Engineer: How does an antibody grip a glycine-rich loop, which offers mostly backbone, beside a helix bearing both greasy and charged side chains? The target is an archaeal PTS EIIB type-2 domain-containing protein.

Target: MAYRILIVTGVGTGGWTSKIAADRVQEELRKRGFEVETKTCMVADLKILLKSWKPDVLISLIGEPTDLQVPEEIPIFNGICLISGVGMEPLLNDIIKILKKKTA

Starting Fv, numbered sequentially along each chain: VH: QVQLVQSGAEVKKPGASVKVSCKASGYTFTNYDMHWVRQAPGQGLEWMGYIAIRYGVTKYNEKFRGKATMTSDTSASTAYMELSSLRSDDTAVYYCARIPYDSYYMDYWGQGTTVTVSS VL: DIVMTQSPSTLSASVGDRVTITCKASQDIKNELAWYQQKPGKAPKLLISDATTLQSGVPSRFSGSGSGTEFTLTISSLQPDDFATYFCQQYETSTATFGQGTKLEIK

Co-folded model of the target and the binder:
């Protein structure tokens, strides 16, 4: 059963950069034993995507995550570290805690 | 009227380096990533890597790690790709290409820069 | 890396013909595939994005179809301007890969 991770980007963070972030989080979580799938979308498309695809975790590349207007049950994380690849461990640990709760 | 204008053709000897430029106009340079693609004579297209202009973050195709270096100068709206330790099999046309901020494909391409490495 | 395999490598056809070019991916890439046209001495030009979406200014005789691992580019009635080399490109991953190309020649 694959967990769903949504990467959200906006103006100033190119779509390919969000693919980099998605690939990194997918690779690191799979190394740690989690079956994950990722999608990327622009902020403008977020409401529509959420109607048909329910993520377990949302990762924001646009900085402050509180402006996204996402259902409260979906945890949101700041994913800027995924762009550089530096300092990812705290983010990964926080995501893992959420994913483990969903299986318990 | 998005335009990507690349520097002119280069002829180099093995062991030299070359720096290809790609000057952008008609859009906000820092809002887009820049990709580099090569095409060896009579061959297909090969993705080399990209630079996320706003953050200066790069990703290289593993084949070109240590060979290519991608940089940018935002004040000049120009992306650069430097090839080091040139060999004869580096002879190719090198393209820069833009990906729009809201998609994942290359919508505008530079005209290409021919780099010839002859022994 | 995701391998993109095009067929045929070379296609000979006449003006007015219907032609089909196939691109196969080594794994599921959903609809994240683009088609490009390249004429000799010119940069590639984007024709189709997301497997089926025709780009602005591209003639309606071009169409794309497919999803998952198999995709096609169709030209319904070949024109002289369409003789070129065609490439597919996947962007499901951040390591972009291209098909080897299909050269479309005058018969």
């Amino acid at each position: 059963m694959a967990y769903r991770i949504l990467i959200v980007t906006g103006v100033g963070t190119g779509g390919w950069t969000s693919k980099i972030a998605a690939d990194r989080v997918q690779e690191e979580l799979r190394k740690r034993g989690f079956e994950v799938e990722t999608k990327t979308c622009m902020v403008a498309d977020l409401k529509i995507l959420l109607k048909s695809w329910k993520p377990d975790v949302l990762i924001s590349l646009i900085g402050e995550p509180t402006d996204l207007q996402v259902p409260e049950e979906i945890p949101i994380f700041n994913g800027i570290c995924l762009i550089s690849g530096v300092g990812m461990e705290p983010l990964l640990n926080d995501i893992i805690k959420i994913l483990k709760k969903k299986t318990a | 009227q998005v335009q990507l204008v690349q520097s002119g053709a280069e002829v180099k000897k093995p062991g030299a380096s070359v720096k290809v430029s790609c000057k952008a106009s008609g859009y906000t340079f820092t809002n887009y990533d820049m990709h580099w693609v090569r095409q060896a004579p009579g061959q297909g297209l090969e993705w080399m890597g990209y630079i996320a202009i706003r953050y200066g973050v790069t990703k290289y195709n593993e084949k070109f790690r240590g060979k290519a270096t991608m940089t940018s100068d935002t004040s000049a709206s120009t992306a650069y790709m430097e090839l080091s330790s040139l060999r004869s099999d580096d002879t190719a046309v090198y393209y820069c290409a833009r990906i729009p901020y809201d998609s994942y494909y290359m919508d505008y391409w530079g005209q290409g820069t021919t780099v010839t490495v002859s022994s | 890396d995701i391998v993109m395999t095009q067929s045929p490598s070379t296609l000979s056809a006449s003006v007015g013909d219907r032609v089909t070019i196939t691109c196969k991916a080594s794994q599921d890439i959903k609809n994240e595939l683009a088609w490009y046209q390249q004429k000799p001495g010119k940069a590639p030009k984007l024709l189709i994005s997301d497997a089926t979406t025709l780009q602005s200014g591209v003639p309606s005789r071009f169409s794309g179809s497919g999803s998952g691992t198999e995709f096609t580019l169709t030209i319904s009635s070949l024109q002289p301007d369409d003789f070129a080399t065609y490439f597919c490109q996947q962007y499901e991953t951040s390591t972009a890969t291209f098909g080897q190309g299909t050269k479309l020649e005058i018969k």

Analyst: The structures and outcomes here are a model's predictions, plausible but unverified by measurement. Initially, both antibody chains surround target Trp16, while the heavy chain also reaches the loop. Each candidate is compared with the baseline, the best design so far.

Engineer: What does light-chain Glu32Tyr do?

Analyst: It is expected to hurt. Glutamate forms a salt bridge with target Lys19, which neutral tyrosine cannot replace. That may explain the result, though the candidate has no reliable pose.

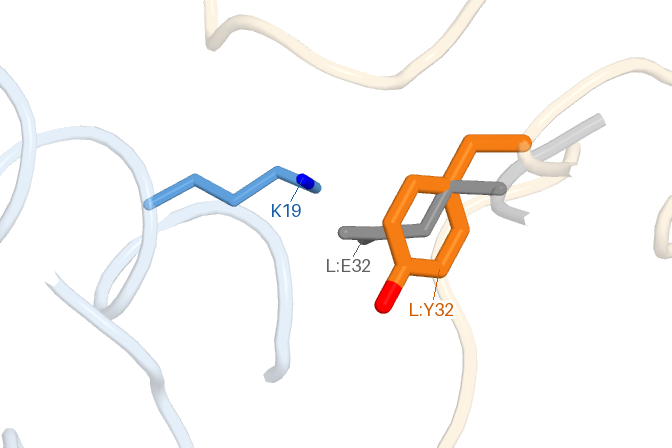
Light-chain Glu32Tyr beside target Lys19, with the old side chain gray, the new orange and the target blue. Only one of the repeated predictions is pictured each time, with dashes for its possible hydrogen bonds; only those that persist from model to model count as bonds in the text.

Engineer: And heavy-chain Tyr104Met with light-chain Glu32Asp?

Analyst: The pair is predicted to be harmful. Tyr104 lies against target Gly15 and Lys19 and hydrogen-bonds to Thr40. Methionine lacks its hydroxyl, and the shorter aspartate may struggle to reach Lys19. The new geometry is uncertain, and either could be responsible.

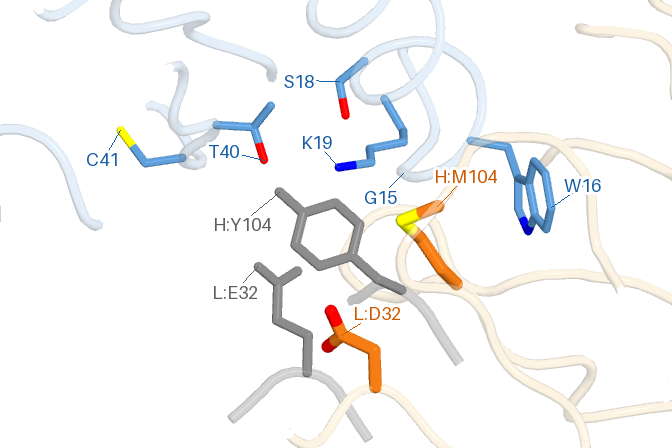
Heavy-chain Tyr104Met and light-chain Glu32Asp near target Lys19 and Thr40.

Engineer: What about heavy-chain Ser103Gln with light-chain Ser94Leu?

Analyst: Together they are expected to hurt. Ser103 only grazes the target, but Ser94 hydrogen-bonds to target Asp23, which leucine's side chain cannot do. Crowding is also possible, with no dependable pose to settle it.

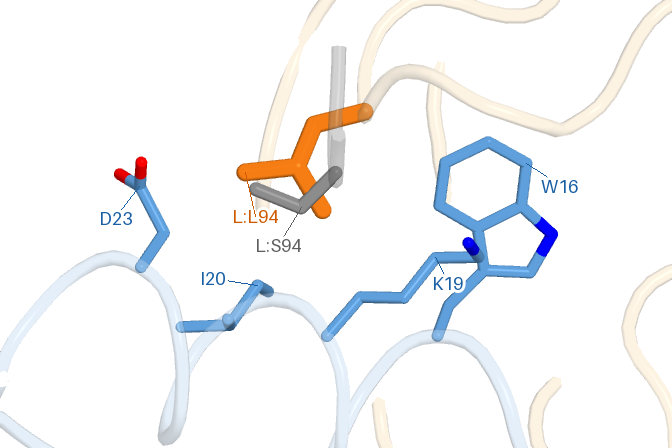
Light-chain Ser94Leu near target Ile20 and Asp23.

Engineer: Heavy-chain Ala52Leu alone?

Analyst: That is predicted to be helpful and becomes the baseline. Alanine scarcely reaches target Thr17, whereas leucine rests against Thr13, and heavy-chain Tyr50 gains contact with target Ile83. Hydrogen bonds to target Gly12, Thr13 and the Thr17 backbone disappear, so added packing may outweigh them in this setting.

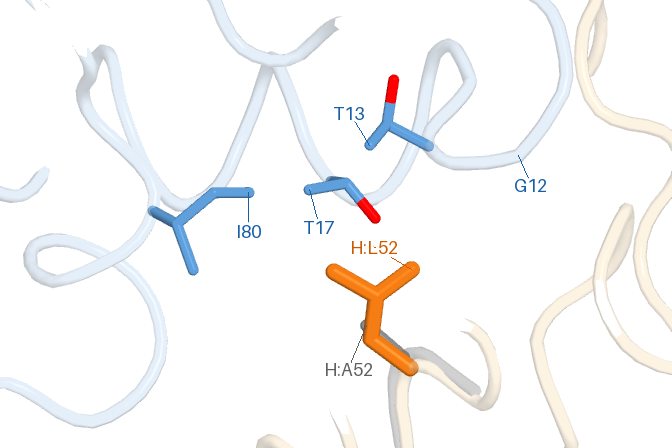
Heavy-chain Ala52Leu near target Thr13 and Thr17.

Engineer: How do heavy-chain Ile99Ser and Tyr101Phe fare?

Analyst: They are expected to hurt badly, leaving the pose unresolved. Ile99 presses against target Trp16, and Tyr101 against target Val11 and Met42. Small, polar serine probably covers the tryptophan poorly, but losing the tyrosine hydroxyl could contribute.

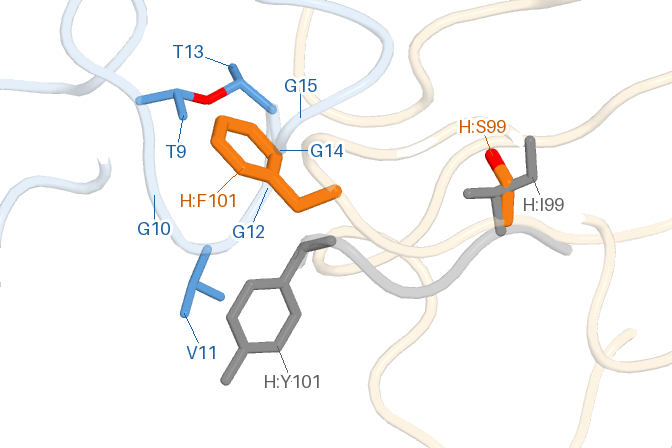
Heavy-chain Ile99Ser and Tyr101Phe near target Val11 and Gly15.

Engineer: Take heavy-chain Tyr55Phe and Tyr101Gln, with light-chain Glu92Tyr and Ser94Thr.

Analyst: This set is expected to help and is carried forward. Heavy-chain position 55 shifts from target Thr13 and Ile80 to Thr17 and Ile83. Heavy-chain Gln101 keeps the packing on target Val11 and Met42, trading a backbone bond with Gly15 for a hydrogen bond to the Val11 backbone. Heavy-chain Asn31 also gains bonds to that loop.

Light-chain Tyr92 retains the backbone bond to target Lys19, while light-chain Thr94 touches target Ile20 and Asp23 without serine's hydrogen bond. Better polar pairing with the loop is a plausible reason, but no substitution earns individual credit.

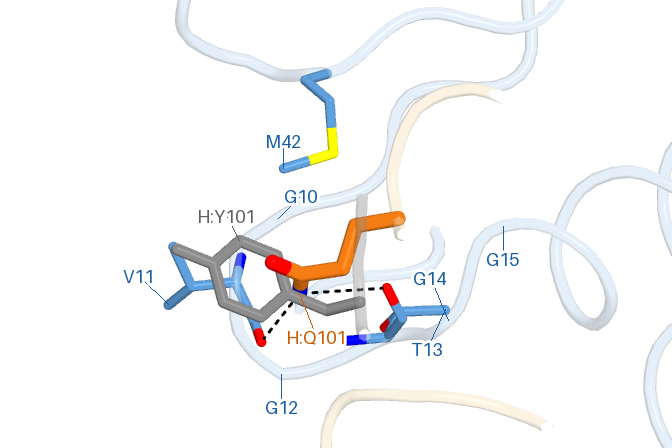
Heavy-chain Tyr101Gln near target Val11 and Met42.

Engineer: What happens with heavy-chain Asp33Ile?

Analyst: It is predicted to be harmful. Aspartate hydrogen-bonds to the backbone of target Trp16 and Thr17 and to the Thr17 side chain. Isoleucine keeps only packing against Trp16. Exposed backbone amides at the start of a helix welcome a carboxylate, which likely explains the preference.

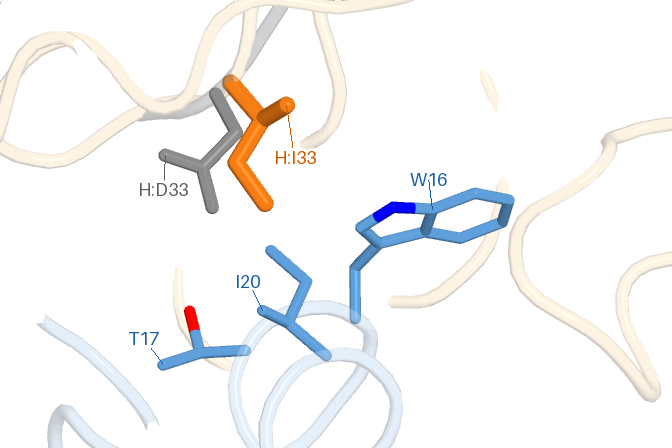
Heavy-chain Asp33Ile near target Trp16 and Thr17.

Engineer: And heavy-chain Tyr50Ile with light-chain Tyr91Glu?

Analyst: This candidate is expected to hurt. Both tyrosines flank target Trp16. Isoleucine still touches it but loses target Ile20, while glutamate keeps the backbone bond to target Lys19 but loses Trp16. Thinner hydrophobic cover on the helix seems the likely cost.

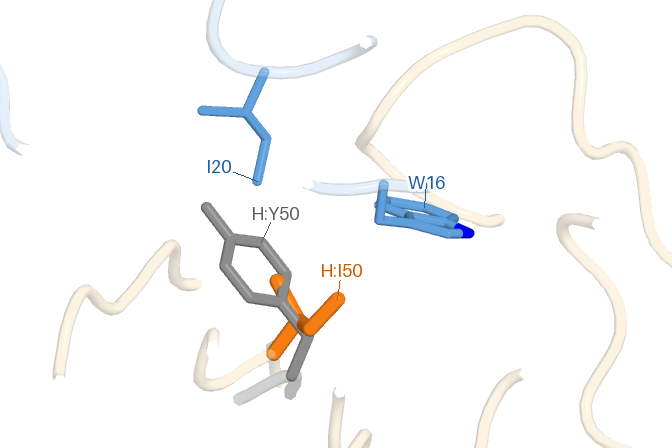
Heavy-chain Tyr50Ile near target Trp16 and Ile20.

Engineer: Consider heavy-chain Asn31Tyr, Phe55Ile and Tyr104Trp, plus light-chain Tyr91Pro.

Analyst: The combination is predicted to be very harmful, and its contacts cannot be trusted. It puts at risk the bonds from Asn31 to target Val11 and from Tyr104 to target Thr40. Proline also removes an aromatic neighbor of target Trp16 and constrains the backbone. The blame cannot be apportioned.

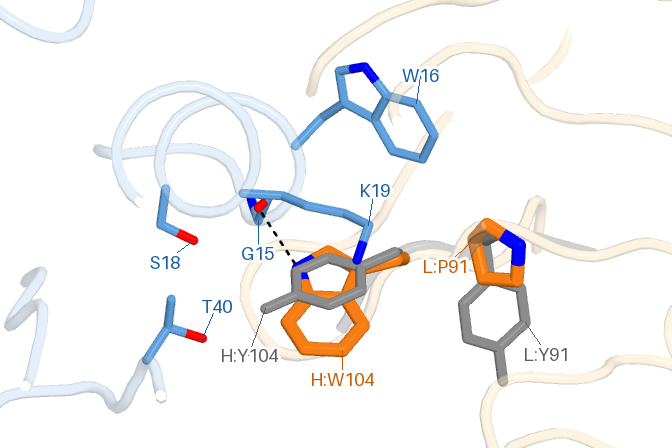
Heavy-chain Tyr104Trp and light-chain Tyr91Pro near target Trp16, Lys19 and Thr40.

Engineer: Heavy-chain Asn31Asp with Phe55Tyr?

Analyst: These are predicted to be harmless but bring no gain, so the baseline stays. Aspartate loses target Val11 while keeping Gly12 and the backbone bond with Gly14. Either ring at position 55 lies against target Thr17 and Ile83.

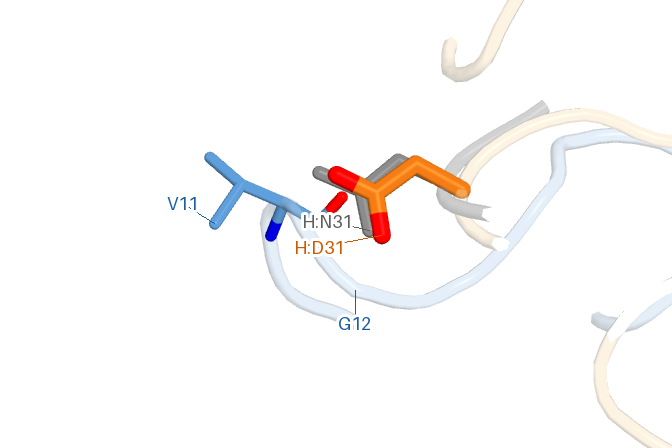
Heavy-chain Asn31Asp near target Val11 and Gly12.

Engineer: What if heavy-chain Phe55Tyr comes with heavy-chain Ser103Gly?

Analyst: That pairing is expected to help, and both join the baseline. The contacts don't explain why: the ring keeps its partners, and glycine, like serine, merely brushes target Gly15 and Trp16. Glycine might relax the binder's loop, but its effect is not isolated.

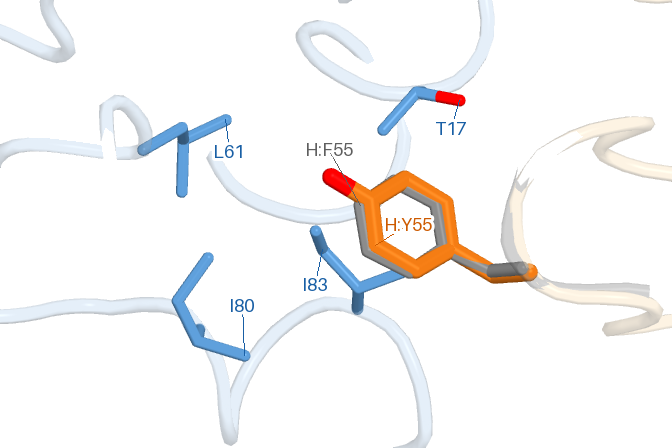
Heavy-chain Phe55Tyr near target Thr17 and Ile83.

Engineer: How about heavy-chain Thr30Glu, Asp33Gly and Tyr104Lys, with light-chain Thr93Arg?

Analyst: They are expected to hurt considerably, and no clear pose emerges. The threonines are peripheral, but glycine deletes the carboxylate that engages target Trp16 and Thr17. Lysine and arginine also add positive charge near target Lys19, which may repel them.

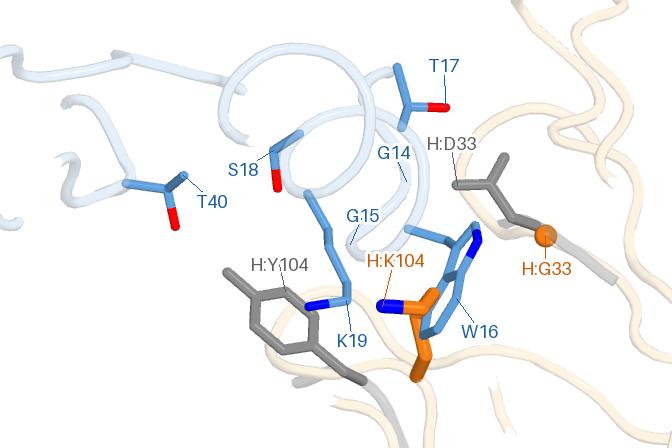
Heavy-chain Asp33Gly and Tyr104Lys near target Thr17, Lys19 and Thr40.

Engineer: And heavy-chain Tyr55Phe and Ile99Ser, with light-chain Thr95Ser and Ala96Gly?

Analyst: This set is predicted to be strongly harmful, with uncertain placement. The light-chain positions have little or no target contact beforehand, and Phe55 appears in an earlier baseline. Suspicion falls on losing Ile99 against target Trp16, since both candidates carrying that serine fare badly, though neither isolates it.

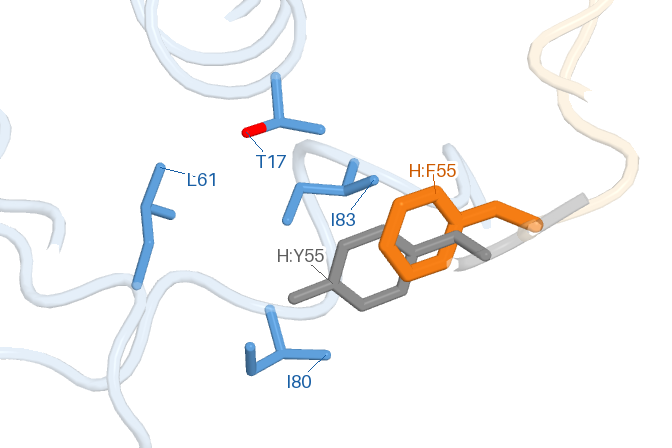
Heavy-chain Tyr55Phe near target Thr17 and Ile83.

Engineer: What of heavy-chain Tyr32Thr, Leu52Tyr and Arg54Tyr, plus light-chain Tyr91Arg?

Analyst: Those are expected to hurt greatly. Tyr52 gains hydrogen bonds to target Gly12 and Thr13 but gives up leucine's contacts with Trp16 and Ile20. Tyr54 loses arginine's bond to target Gly12, and Arg91 hardly reaches target Trp16 or Lys19. The new loop bonds apparently cannot offset a looser hold on the helix.

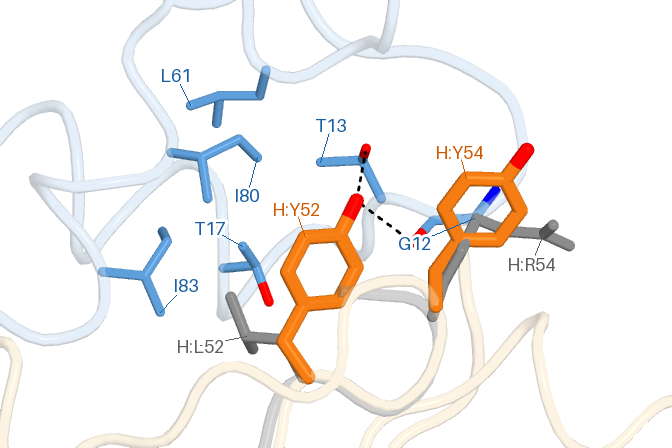
Heavy-chain Leu52Tyr and Arg54Tyr near target Gly12 and Thr13.

Engineer: Take heavy-chain His35Leu and Tyr50Asp, with light-chain Tyr92Lys and Thr94Ile.

Analyst: The result is predicted to be severely harmful. His35 and Tyr50 border target Trp16, Tyr92 bonds to target Lys19, and Thr94 meets target Ile20 and Asp23. Without a credible new pose, an acid beside hydrophobic residues and a lysine beside Lys19 remain only suspects.

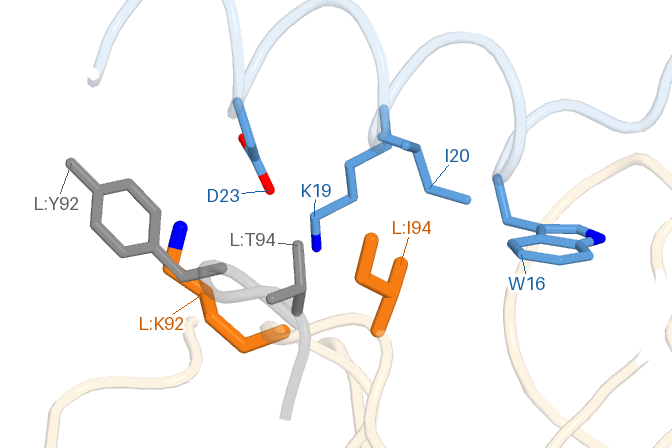
Light-chain Tyr92Lys and Thr94Ile near target Lys19 and Asp23.

Engineer: What does heavy-chain Leu52Ala do here?

Analyst: It is predicted to be harmless, with no benefit, so leucine stays. Alanine surrenders packing against target Trp16, Thr17 and Ile20, but heavy-chain Tyr50 and Lys59 pick up target Thr17 and Ile20, respectively. They may compensate, suggesting that leucine's earlier advantage depends on its surroundings.

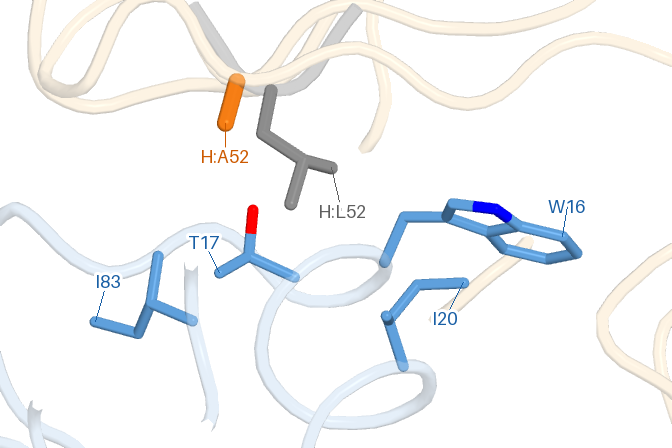
Heavy-chain Leu52Ala near target Trp16, Thr17 and Ile20.

Engineer: Which design comes out best?

Analyst: The one carrying heavy-chain Ala52Leu, Tyr101Gln and Ser103Gly with light-chain Glu92Tyr and Ser94Thr, heavy-chain position 55 having returned to tyrosine. Together these are expected to help greatly relative to the start, with moderate confidence in the modelled interface.

Its sequence: VH: QVQLVQSGAEVKKPGASVKVSCKASGYTFTNYDMHWVRQAPGQGLEWMGYILIRYGVTKYNEKFRGKATMTSDTSASTAYMELSSLRSDDTAVYYCARIPQDGYYMDYWGQGTTVTVSS VL: DIVMTQSPSTLSASVGDRVTITCKASQDIKNELAWYQQKPGKAPKLLISDATTLQSGVPSRFSGSGSGTEFTLTISSLQPDDFATYFCQQYYTTTATFGQGTKLEIK

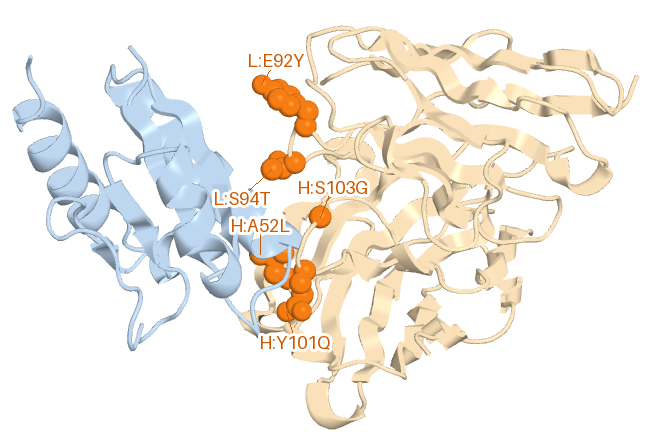
The whole complex, target pale blue and binder pale orange, with side chains that differ from the start as orange spheres.

Engineer: So what does this target want from a binder?

Analyst: The predictions favor hydrophobic and aromatic cover around target Trp16, from heavy-chain His35, Tyr50 and Ile99 and light-chain Tyr91. They also favor well-placed acids, the preferences best supported by single substitutions: heavy-chain Asp33 at the helix start and light-chain Glu32 beside target Lys19.

The preferred design keeps heavy-chain Tyr104 bonded to target Thr40, meets the loop's backbone through heavy-chain Asn31, Arg54 and Gln101, and places a small hydroxyl-bearing residue at light-chain 94. Heavy-chain 55 accommodates tyrosine or phenylalanine, and heavy-chain 52 leucine or, in the final setting, alanine. The predictions argue against removing those acids, shrinking or charging the residues around target Trp16, or adding positive charge near Lys19, although the latter two lessons rest on combined substitutions.